Mutations in a nanobody designed against a Ferrimonas DUF3081 protein

The target was a DUF3081 domain-containing protein from Ferrimonas, with the sequence: MSERIDVAPALHAVQLVIENGEVCPQGYKFEGFVADSDNDGYNVSLSHGAVELSIGFHNAYTLKSPNDAATERFLDCINQLLAGKKQGWVSH

The starting nanobody, numbered sequentially along its chain like the target, was: QVQLVESGGGLVQAGGSLRLSCAASGYTFSTGAMGWFRQAPGKEREGVAAMLWSKDFALYADSVKGRFTISRDKGKNTVYLQMDSLKPEDTATYYCAAGPILFLDGEWDHWGQGTQVTVSS

Structure prediction before any mutation:
């Protein structure tokens, strides 16, 4: 697989949504994102609008998206979220 | 500098329980993640569990879910691994790690020296 979604930014976004978000019925909500997990395992999901990315062990993933344009906007939203938040871990 | 020190390992019979501790010094965590990894002789190191420091949120490898519980005590700057229903295949050196990202495949910046867990049948 030479071209694919890089899940590392999405995993970081899941963490930011959980760290900063409010609990809701679907998991954690922050900045238009919803993040969830299976609570006793390793599977997480991240959604924004009509796009949902599910990520499991060894970075296996499934993407639900209506079209490529929605996918690109989803990935851009992830990058904007990460750019707007600095890691406290690194800065100290 | 950050130092991580594991304790609580030992010899236990199958079906038994152990509780590992990992005390951090040289830094007080406010964000990021702590994790537990293990390595048996002749095998690759594998992630076991990880949790966020700032939120009570954890991830577990499939092989330990339902049996192991990770927790932390912010006041003691310590993370724990409660291991119940132990099996011989849980025998390994267990390592504590700390890093910015909770996911087991991520980058983990600081590592302890390890504590041995041996589960006899």
């Amino acid at each position: 697989m030479s071209e694919r979604i890089d899940v590392a930014p999405a995993l970081h976004a899941v963490q930011l949504v959980i760290e900063n978000g409010e609990v809701c019925p679907q998991g954690y909500k922050f900045e238009g994102f919803v993040a969830d997990s299976d609570n006793d395992g390793y599977n997480v999901s991240l959604s924004h609008g009509a796009v949902e990315l599910s990520i499991g062990f060894h970075n296996a993933y499934t993407l639900k998206s209506p079209n490529d344009a929605a996918t690109e906007r989803f990935l851009d939203c992830i990058n904007q979220l990460l750019a707007g938040k600095k890691q406290g871990w690194v800065s100290h | 500098q950050v130092q991580l020190v594991e304790s609580g390992g030992g010899l236990v019979q199958a079906g038994g329980s152990l509780r590992l501790s990992c005390a951090a010094s040289g830094y007080t965590f406010s964000t990021g993640a702590m994790g537990w990894f293990r390595q048996a002789p002749g095998k690759e190191r594998e992630g076991v569990a990880a949790m966020l420091w700032s939120k009570d949120f954890a991830l577990y490898a499939d092989s330990v879910k339902g049996r192991f519980t990770i927790s932390r005590d912010k006041g003691k700057n310590t993370v724990y691994l409660q291991m119940d229903s132990l099996k011989p295949e849980d025998t390994a050196t267990y390592y504590c790690a700390a890093g910015p990202i909770l996911f087991l495949d991520g980058e983990w910046d600081h590592w302890g020296q390890g504590t041995q867990v041996t589960v006899s049948s």

All structures and binding effects described here were predicted by computation, and none was measured.

The first trial changed G to E at position 99 in the binder's CDR3, where the glycine only grazed the target's W89. The mutation was predicted to make the binder bind far worse, and the starting design remained the running best. No reliable pose emerged, but a charged side chain may have been hard to fit where glycine needed almost no room.

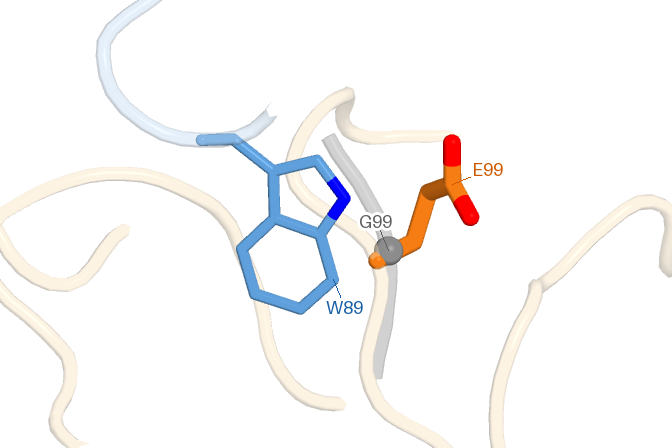
G to E at position 99, overlaid on the earlier pose near target W89, with the old side chain gray, the new one orange and the target blue. These views use one predicted model apiece and draw its polar contacts as dashes; only those that persist from model to model count as bonds in the text.

The second trial combined L to H at position 52 and F to H at position 57, both in CDR2, with H to I at position 110 in CDR3. L52 had packed against the target's Q15, I18 and E19, F57 against I18 and S37, and H110 against W89. Following these mutations, the binder was expected to bind far more weakly, and they were dropped. The pose was uncertain. Polar histidines may have covered the target's I18 poorly, although no single mutation could be blamed.

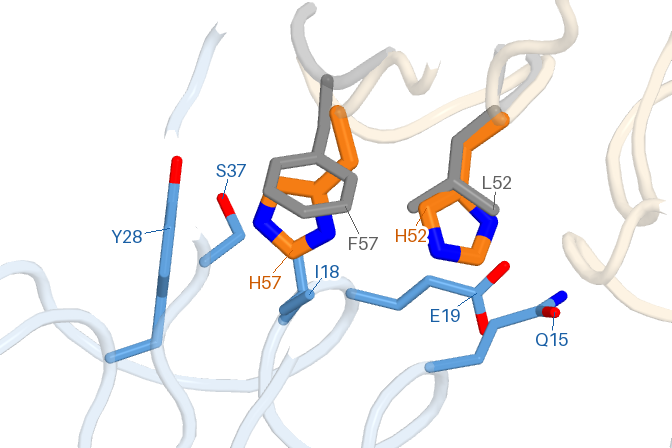
Histidines at positions 52 and 57, overlaid on the earlier pose near target Q15, I18 and E19.

The third trial made L to V at position 59 in CDR2, with F to L at position 103 and D to W at position 105 in CDR3. L59 had rested on the target's Y42, F103 had contacted L11, V14, Y42 and V44, and D105 had skirted Y42, H58 and N59. The combination was predicted to reduce affinity and was discarded. Without a dependable pose, smaller hydrophobic side chains and the added bulk of tryptophan were both possible causes.

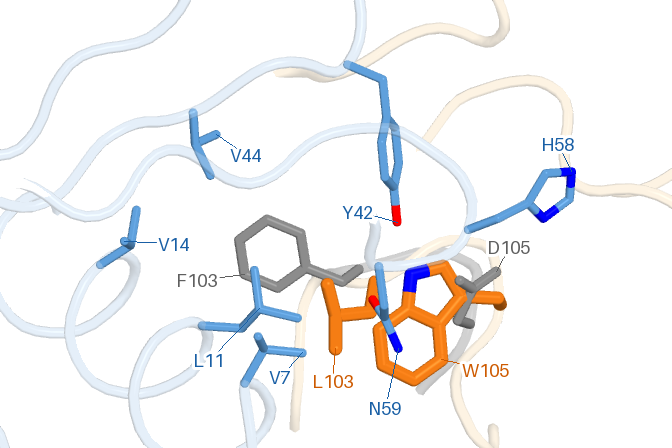
F to L at position 103 and D to W at position 105, overlaid on the earlier pose near target V14, Y42 and V44.

The fourth trial changed L to R at position 104 in CDR3. The leucine had packed on the target's Y42 and hydrogen-bonded to it through its own backbone. This variant was a stronger predicted binder and became the running best. R104 lay against the target's L11 and hydrogen-bonded to N59 and to the backbone of G41, Y42 and G56. CDR2 also shifted its contacts, with F57 trading the target's S37 for Y28 and L59 reaching N39. A polar side chain probably suited this site, with its available backbone groups, better than leucine did.

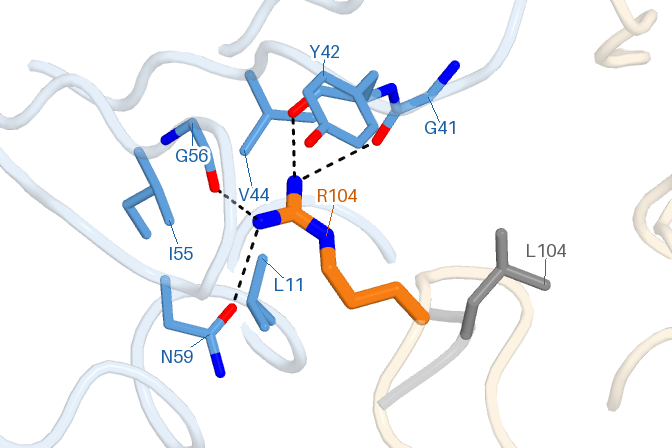
L to R at position 104, with target L11, G41, Y42, G56 and N59.

The fifth trial introduced S to V at position 54, L to F at position 59 and D to G at position 109. In CDR2, S54 had brushed the target's E19, and L59 had lain along the loop of N39, D40 and G41. D109, in CDR3, had only grazed the target's W89. Given these mutations, the binder was expected to bind far worse, so they were not kept. No trustworthy pose was found. The aromatic ring may have crowded the loop, but its effect was not isolated.

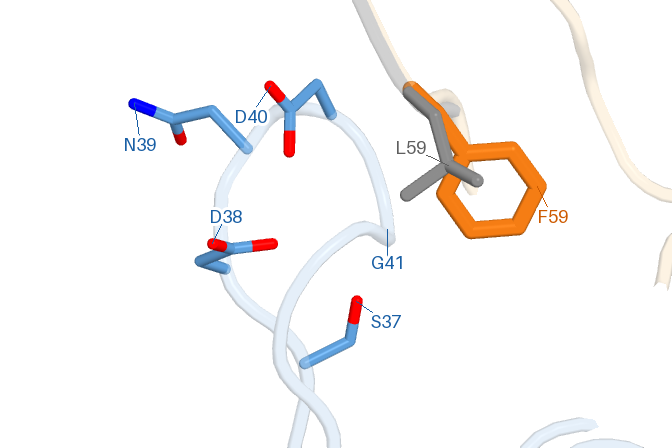
L to F at position 59, overlaid on the earlier pose near target N39, D40 and G41.

The sixth trial changed R to D at position 104, replacing the arginine that touched the target's L11 and bonded to G41, Y42, G56 and N59. The mutation made little difference to predicted binding, and arginine stayed. D104 kept only the L11 contact, while the binder's Y60 backbone and D62 gained hydrogen bonds to the target's N39, and F103 gained packing on L11. These gains may have offset the losses. Evidently neither the positive charge nor the particular bonds of arginine were essential.

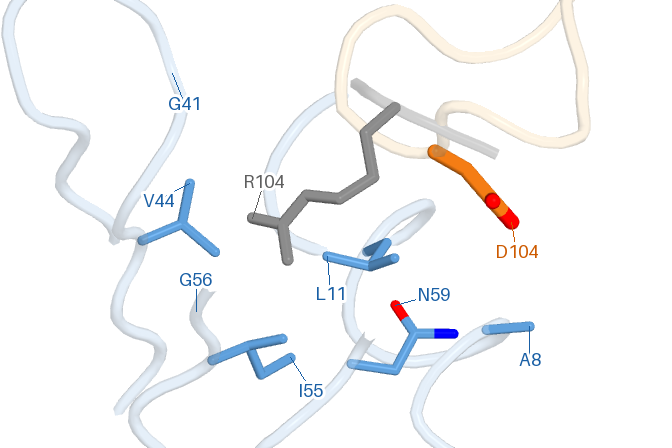
R to D at position 104, with target L11, G41, G56 and N59.

The seventh trial changed L to Y at position 59, where leucine contacted the target's N39, D40 and G41. With tyrosine, the binder was predicted to bind more weakly, and leucine was retained. Y59 still packed on D40 and G41 but no longer on N39, suggesting that a flat, larger ring followed this loop less well.

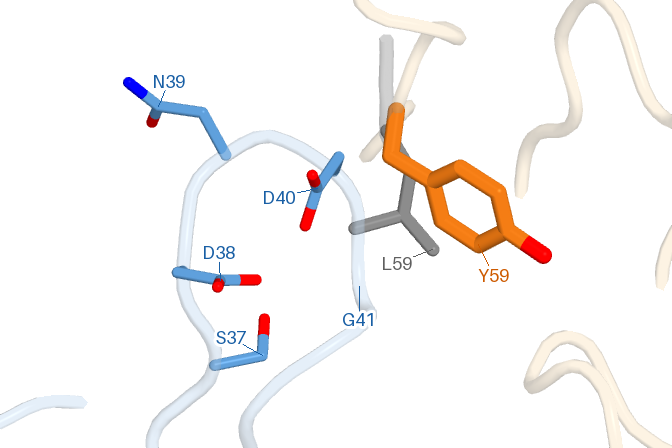
L to Y at position 59, beside the target segment from S37 to G41.

The eighth trial changed Y to S at position 27 in CDR1, where tyrosine packed against the target's W89 and S91. The mutation was computed to be roughly affinity-neutral and was not adopted. S27 made no lasting contact. The binder's F29 and A98 also left W89, and T28 lost its backbone hydrogen bond to the target's H92. The target's C-terminal end therefore seemed to contribute little.

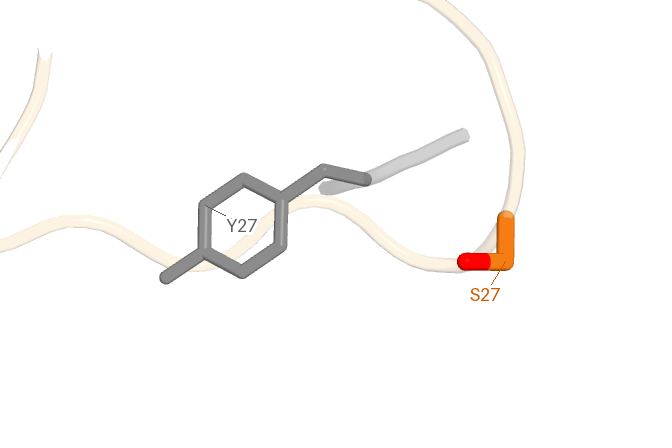
Y to S at position 27, with the old binder overlaid on the new pose and no target residue near enough to draw.

The ninth trial changed L to E at position 59, again replacing the leucine on the target's N39, D40 and G41. This variant was a far weaker predicted binder and was set aside. It had no reliable pose, but repulsion from the target's acidic D38 and D40, together with the loss of hydrophobic packing, offered a plausible explanation.

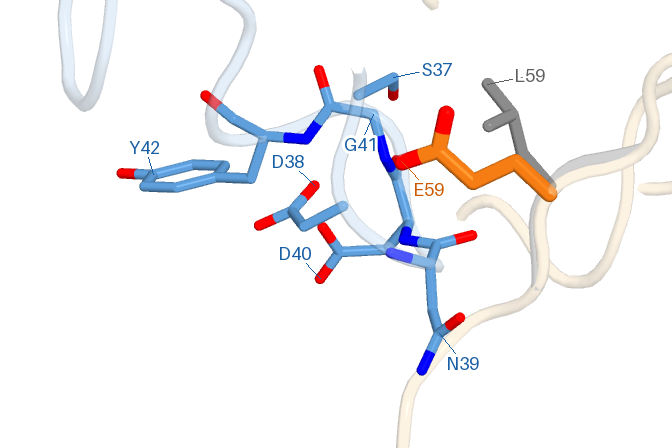
L to E at position 59, overlaid on the earlier pose near target D38, N39, D40 and G41.

The tenth trial changed G to R at position 32 in CDR1, where glycine made only glancing contact with the target's E19. Given arginine, the binder was expected to bind better, and this design became the running best. R32 formed a salt bridge with E19 and packed on the target's Q87, while the binder's I101 gained contact with L11. The long, positive side chain probably helped by reaching an acid that glycine could not engage. The gain came despite the loss of the binder's T28, F29 and A98 contacts with the target's H92 and W89.

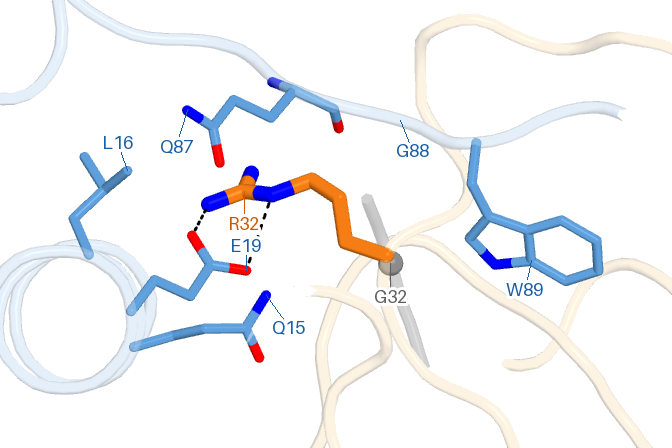
G to R at position 32, with target Q15, E19, Q87 and W89.

The eleventh trial altered CDR2 with K to N at position 55, F to L at position 57 and L to A at position 59. K55 had packed on the target's E19 and bonded to the backbone of I18 and G21, F57 had covered I18 and Y28, and L59 had lain on the N39 to G41 loop. Together the mutations made predicted binding far worse, and none was kept. The pose was unresolved. Each replacement was smaller, so CDR2 may have lost too much contact surface.

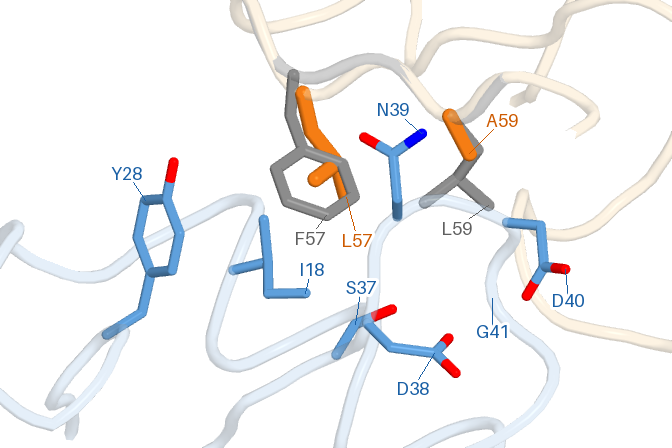
F to L at position 57 and L to A at position 59, overlaid on the earlier pose near target I18, Y28 and D40.

The twelfth trial changed F to H at position 103, where the ring sat among the target's V14, Q15, I18, S37, G41 and V44. Following this mutation, the binder was predicted to bind far more weakly, and phenylalanine stayed. No pose could be trusted, but this largely nonpolar site between helix and strands probably suited a hydrophobic ring better than one with nitrogens needing hydrogen-bond partners.

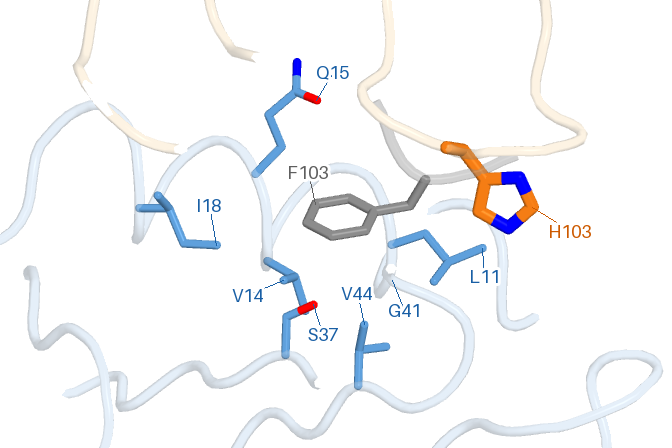
F to H at position 103, overlaid on the earlier pose near target V14, I18 and V44.

The thirteenth trial made I to N at position 101, L to M at position 102 and W to F at position 108, all in CDR3. I101 had packed on the target's L11, H12 and Q15, L102 had bonded to Q15 through its backbone, and W108 had made no persistent contact. The set was predicted to enhance affinity and entered the running best. N101 hydrogen-bonded to the backbone of L11 and packed on H12, M102 preserved the bond to Q15, and F108 still had no steady contact. The binder's E107 gained a hydrogen bond to the target's H12, and R104 regained its bond to the G56 backbone. The added polar contacts may have helped, but credit could not be assigned to any one mutation.

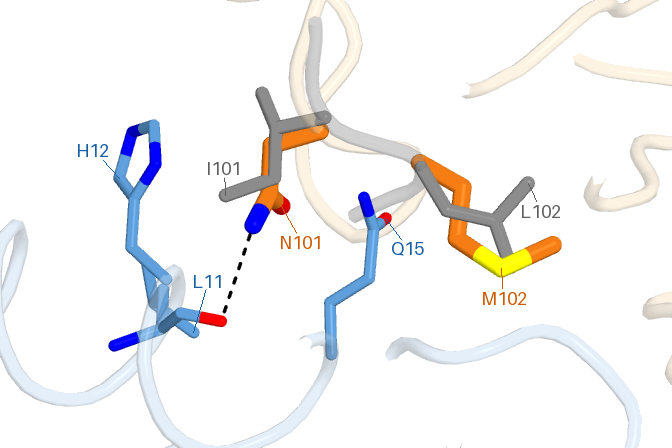
I to N at position 101 and L to M at position 102, with target L11, H12 and Q15.

The fourteenth trial changed L to H at position 59, where leucine still packed on the target's N39, D40 and G41. This variant was a weaker predicted binder and was not retained. H59 packed on D40 and G41 and hydrogen-bonded to their backbone, but it missed N39, and the binder's R104 lost its bond to G41. The new bonds apparently did not compensate for the close fit of leucine.

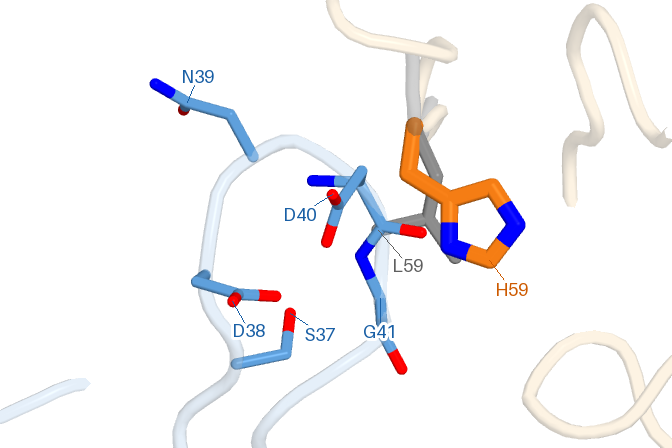
L to H at position 59, with target N39, D40 and G41.

The fifteenth trial changed L to T at position 52, where leucine lay against the target's Q15 and E19. Given threonine, the binder was predicted to bind worse, so leucine stayed. T52 touched the same residues, although the binder's L59 lost contact with N39. The contacts explained little, but the shorter, more polar side chain may have covered the helix less fully.

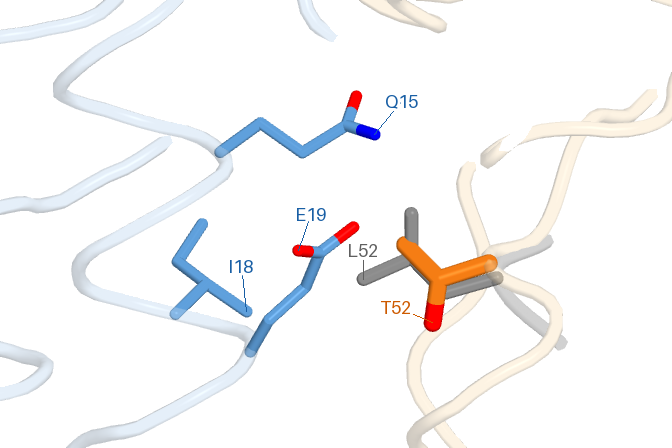
L to T at position 52, with target Q15, I18 and E19.

The sixteenth trial changed F to L at position 57 on its own, replacing the ring that lay on the target's I18 and Y28. The mutation made predicted binding far worse and was dropped. L57 kept I18 but lost Y28, suggesting that the reach and aromatic surface of phenylalanine mattered beyond hydrophobicity alone. This mutation might also have accounted for much of the loss in the eleventh trial.

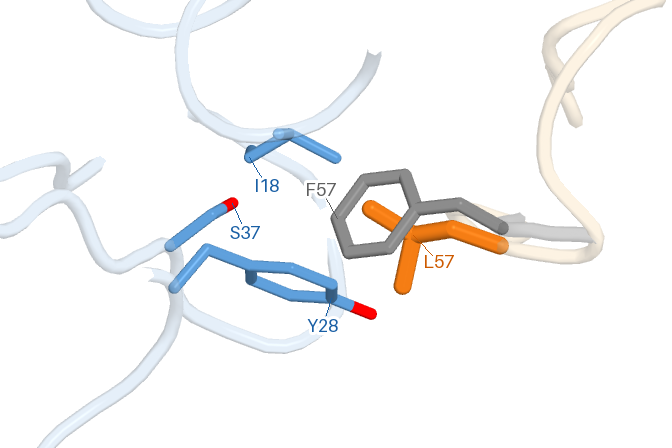
F to L at position 57, with target I18, Y28 and S37.

The seventeenth trial changed N to G at position 101, where asparagine bonded to the backbone of the target's L11 and packed on H12. Afterwards the binder was expected to bind about as strongly as before, and the running best was unchanged. G101 merely brushed the target's Q15. The asparagine contacts thus seemed dispensable, which cast doubt on them as the source of the gain in the thirteenth trial.

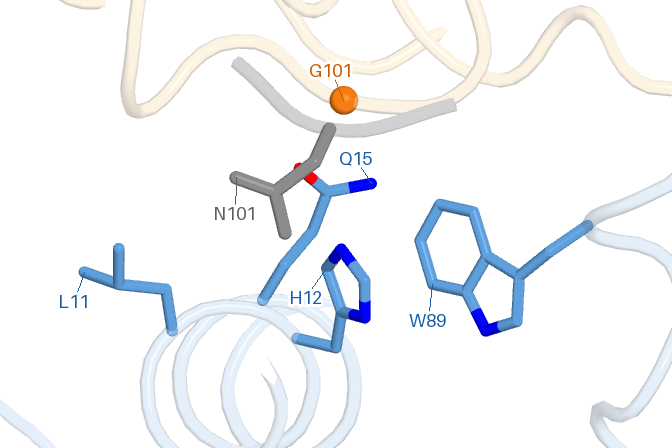
N to G at position 101, with target L11, H12 and Q15.

The eighteenth trial combined R to G at position 32, P to K at position 100 and R to L at position 104. R32 had paired with the target's E19, P100 had packed on H12 and bonded through its backbone to Q15, and R104 had touched L11 and bonded to G41, G56 and N59. The combination was computed to reduce affinity and was discarded. G32 only grazed Q15 and E19, K100 kept just the backbone bond, and L104 packed on A8, L11 and H12 without hydrogen bonds. The binder's E107 lost its bond to H12, while L52, N101 and F103 gained some packing. Undoing both earlier arginine mutations probably contributed, and the effect of K100 could not be separated.

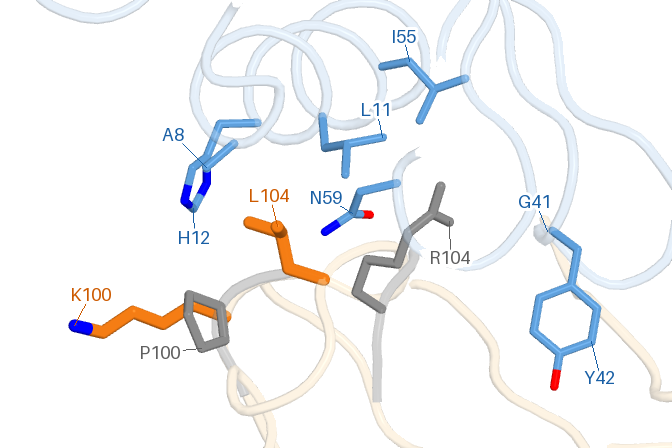
P to K at position 100 and R to L at position 104, with target L11, H12, G41 and N59.

The best design overall came from the thirteenth trial and carried R32, N101, M102, R104 and F108. It had a confidently modelled interface and was predicted to bind far better than the starting design. Its sequence was: QVQLVESGGGLVQAGGSLRLSCAASGYTFSTRAMGWFRQAPGKEREGVAAMLWSKDFALYADSVKGRFTISRDKGKNTVYLQMDSLKPEDTATYYCAAGPNMFRDGEFDHWGQGTQVTVSS

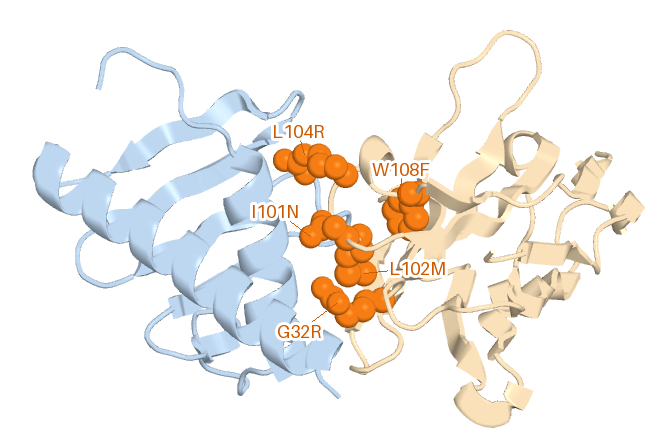
The final complex, with the target pale blue, the binder pale orange and side chains differing from the start as orange spheres.

The predictions favored a binder with hydrophobic side chains against the target's first helix and neighboring strands. They called for phenylalanine at binder position 103, among the target's V14, I18 and V44, and at position 57, across I18 and Y28. Leucine was preferred at position 52, against the target's Q15 and E19, and at position 59, along N39 to G41. Around this core, they favored arginine at position 32 to pair with the target's E19, and a polar residue at position 104, where arginine and aspartate performed similarly. The binder's backbone at positions 100 and 102 bonded to the target's Q15, whereas the side chains at positions 27 and 101 and packing on the target's W89 appeared dispensable. The changes to avoid, on these predictions, were glutamate at position 99, an acid or a polar ring at position 59, histidine at position 103, and the smaller threonine and leucine at positions 52 and 57, respectively.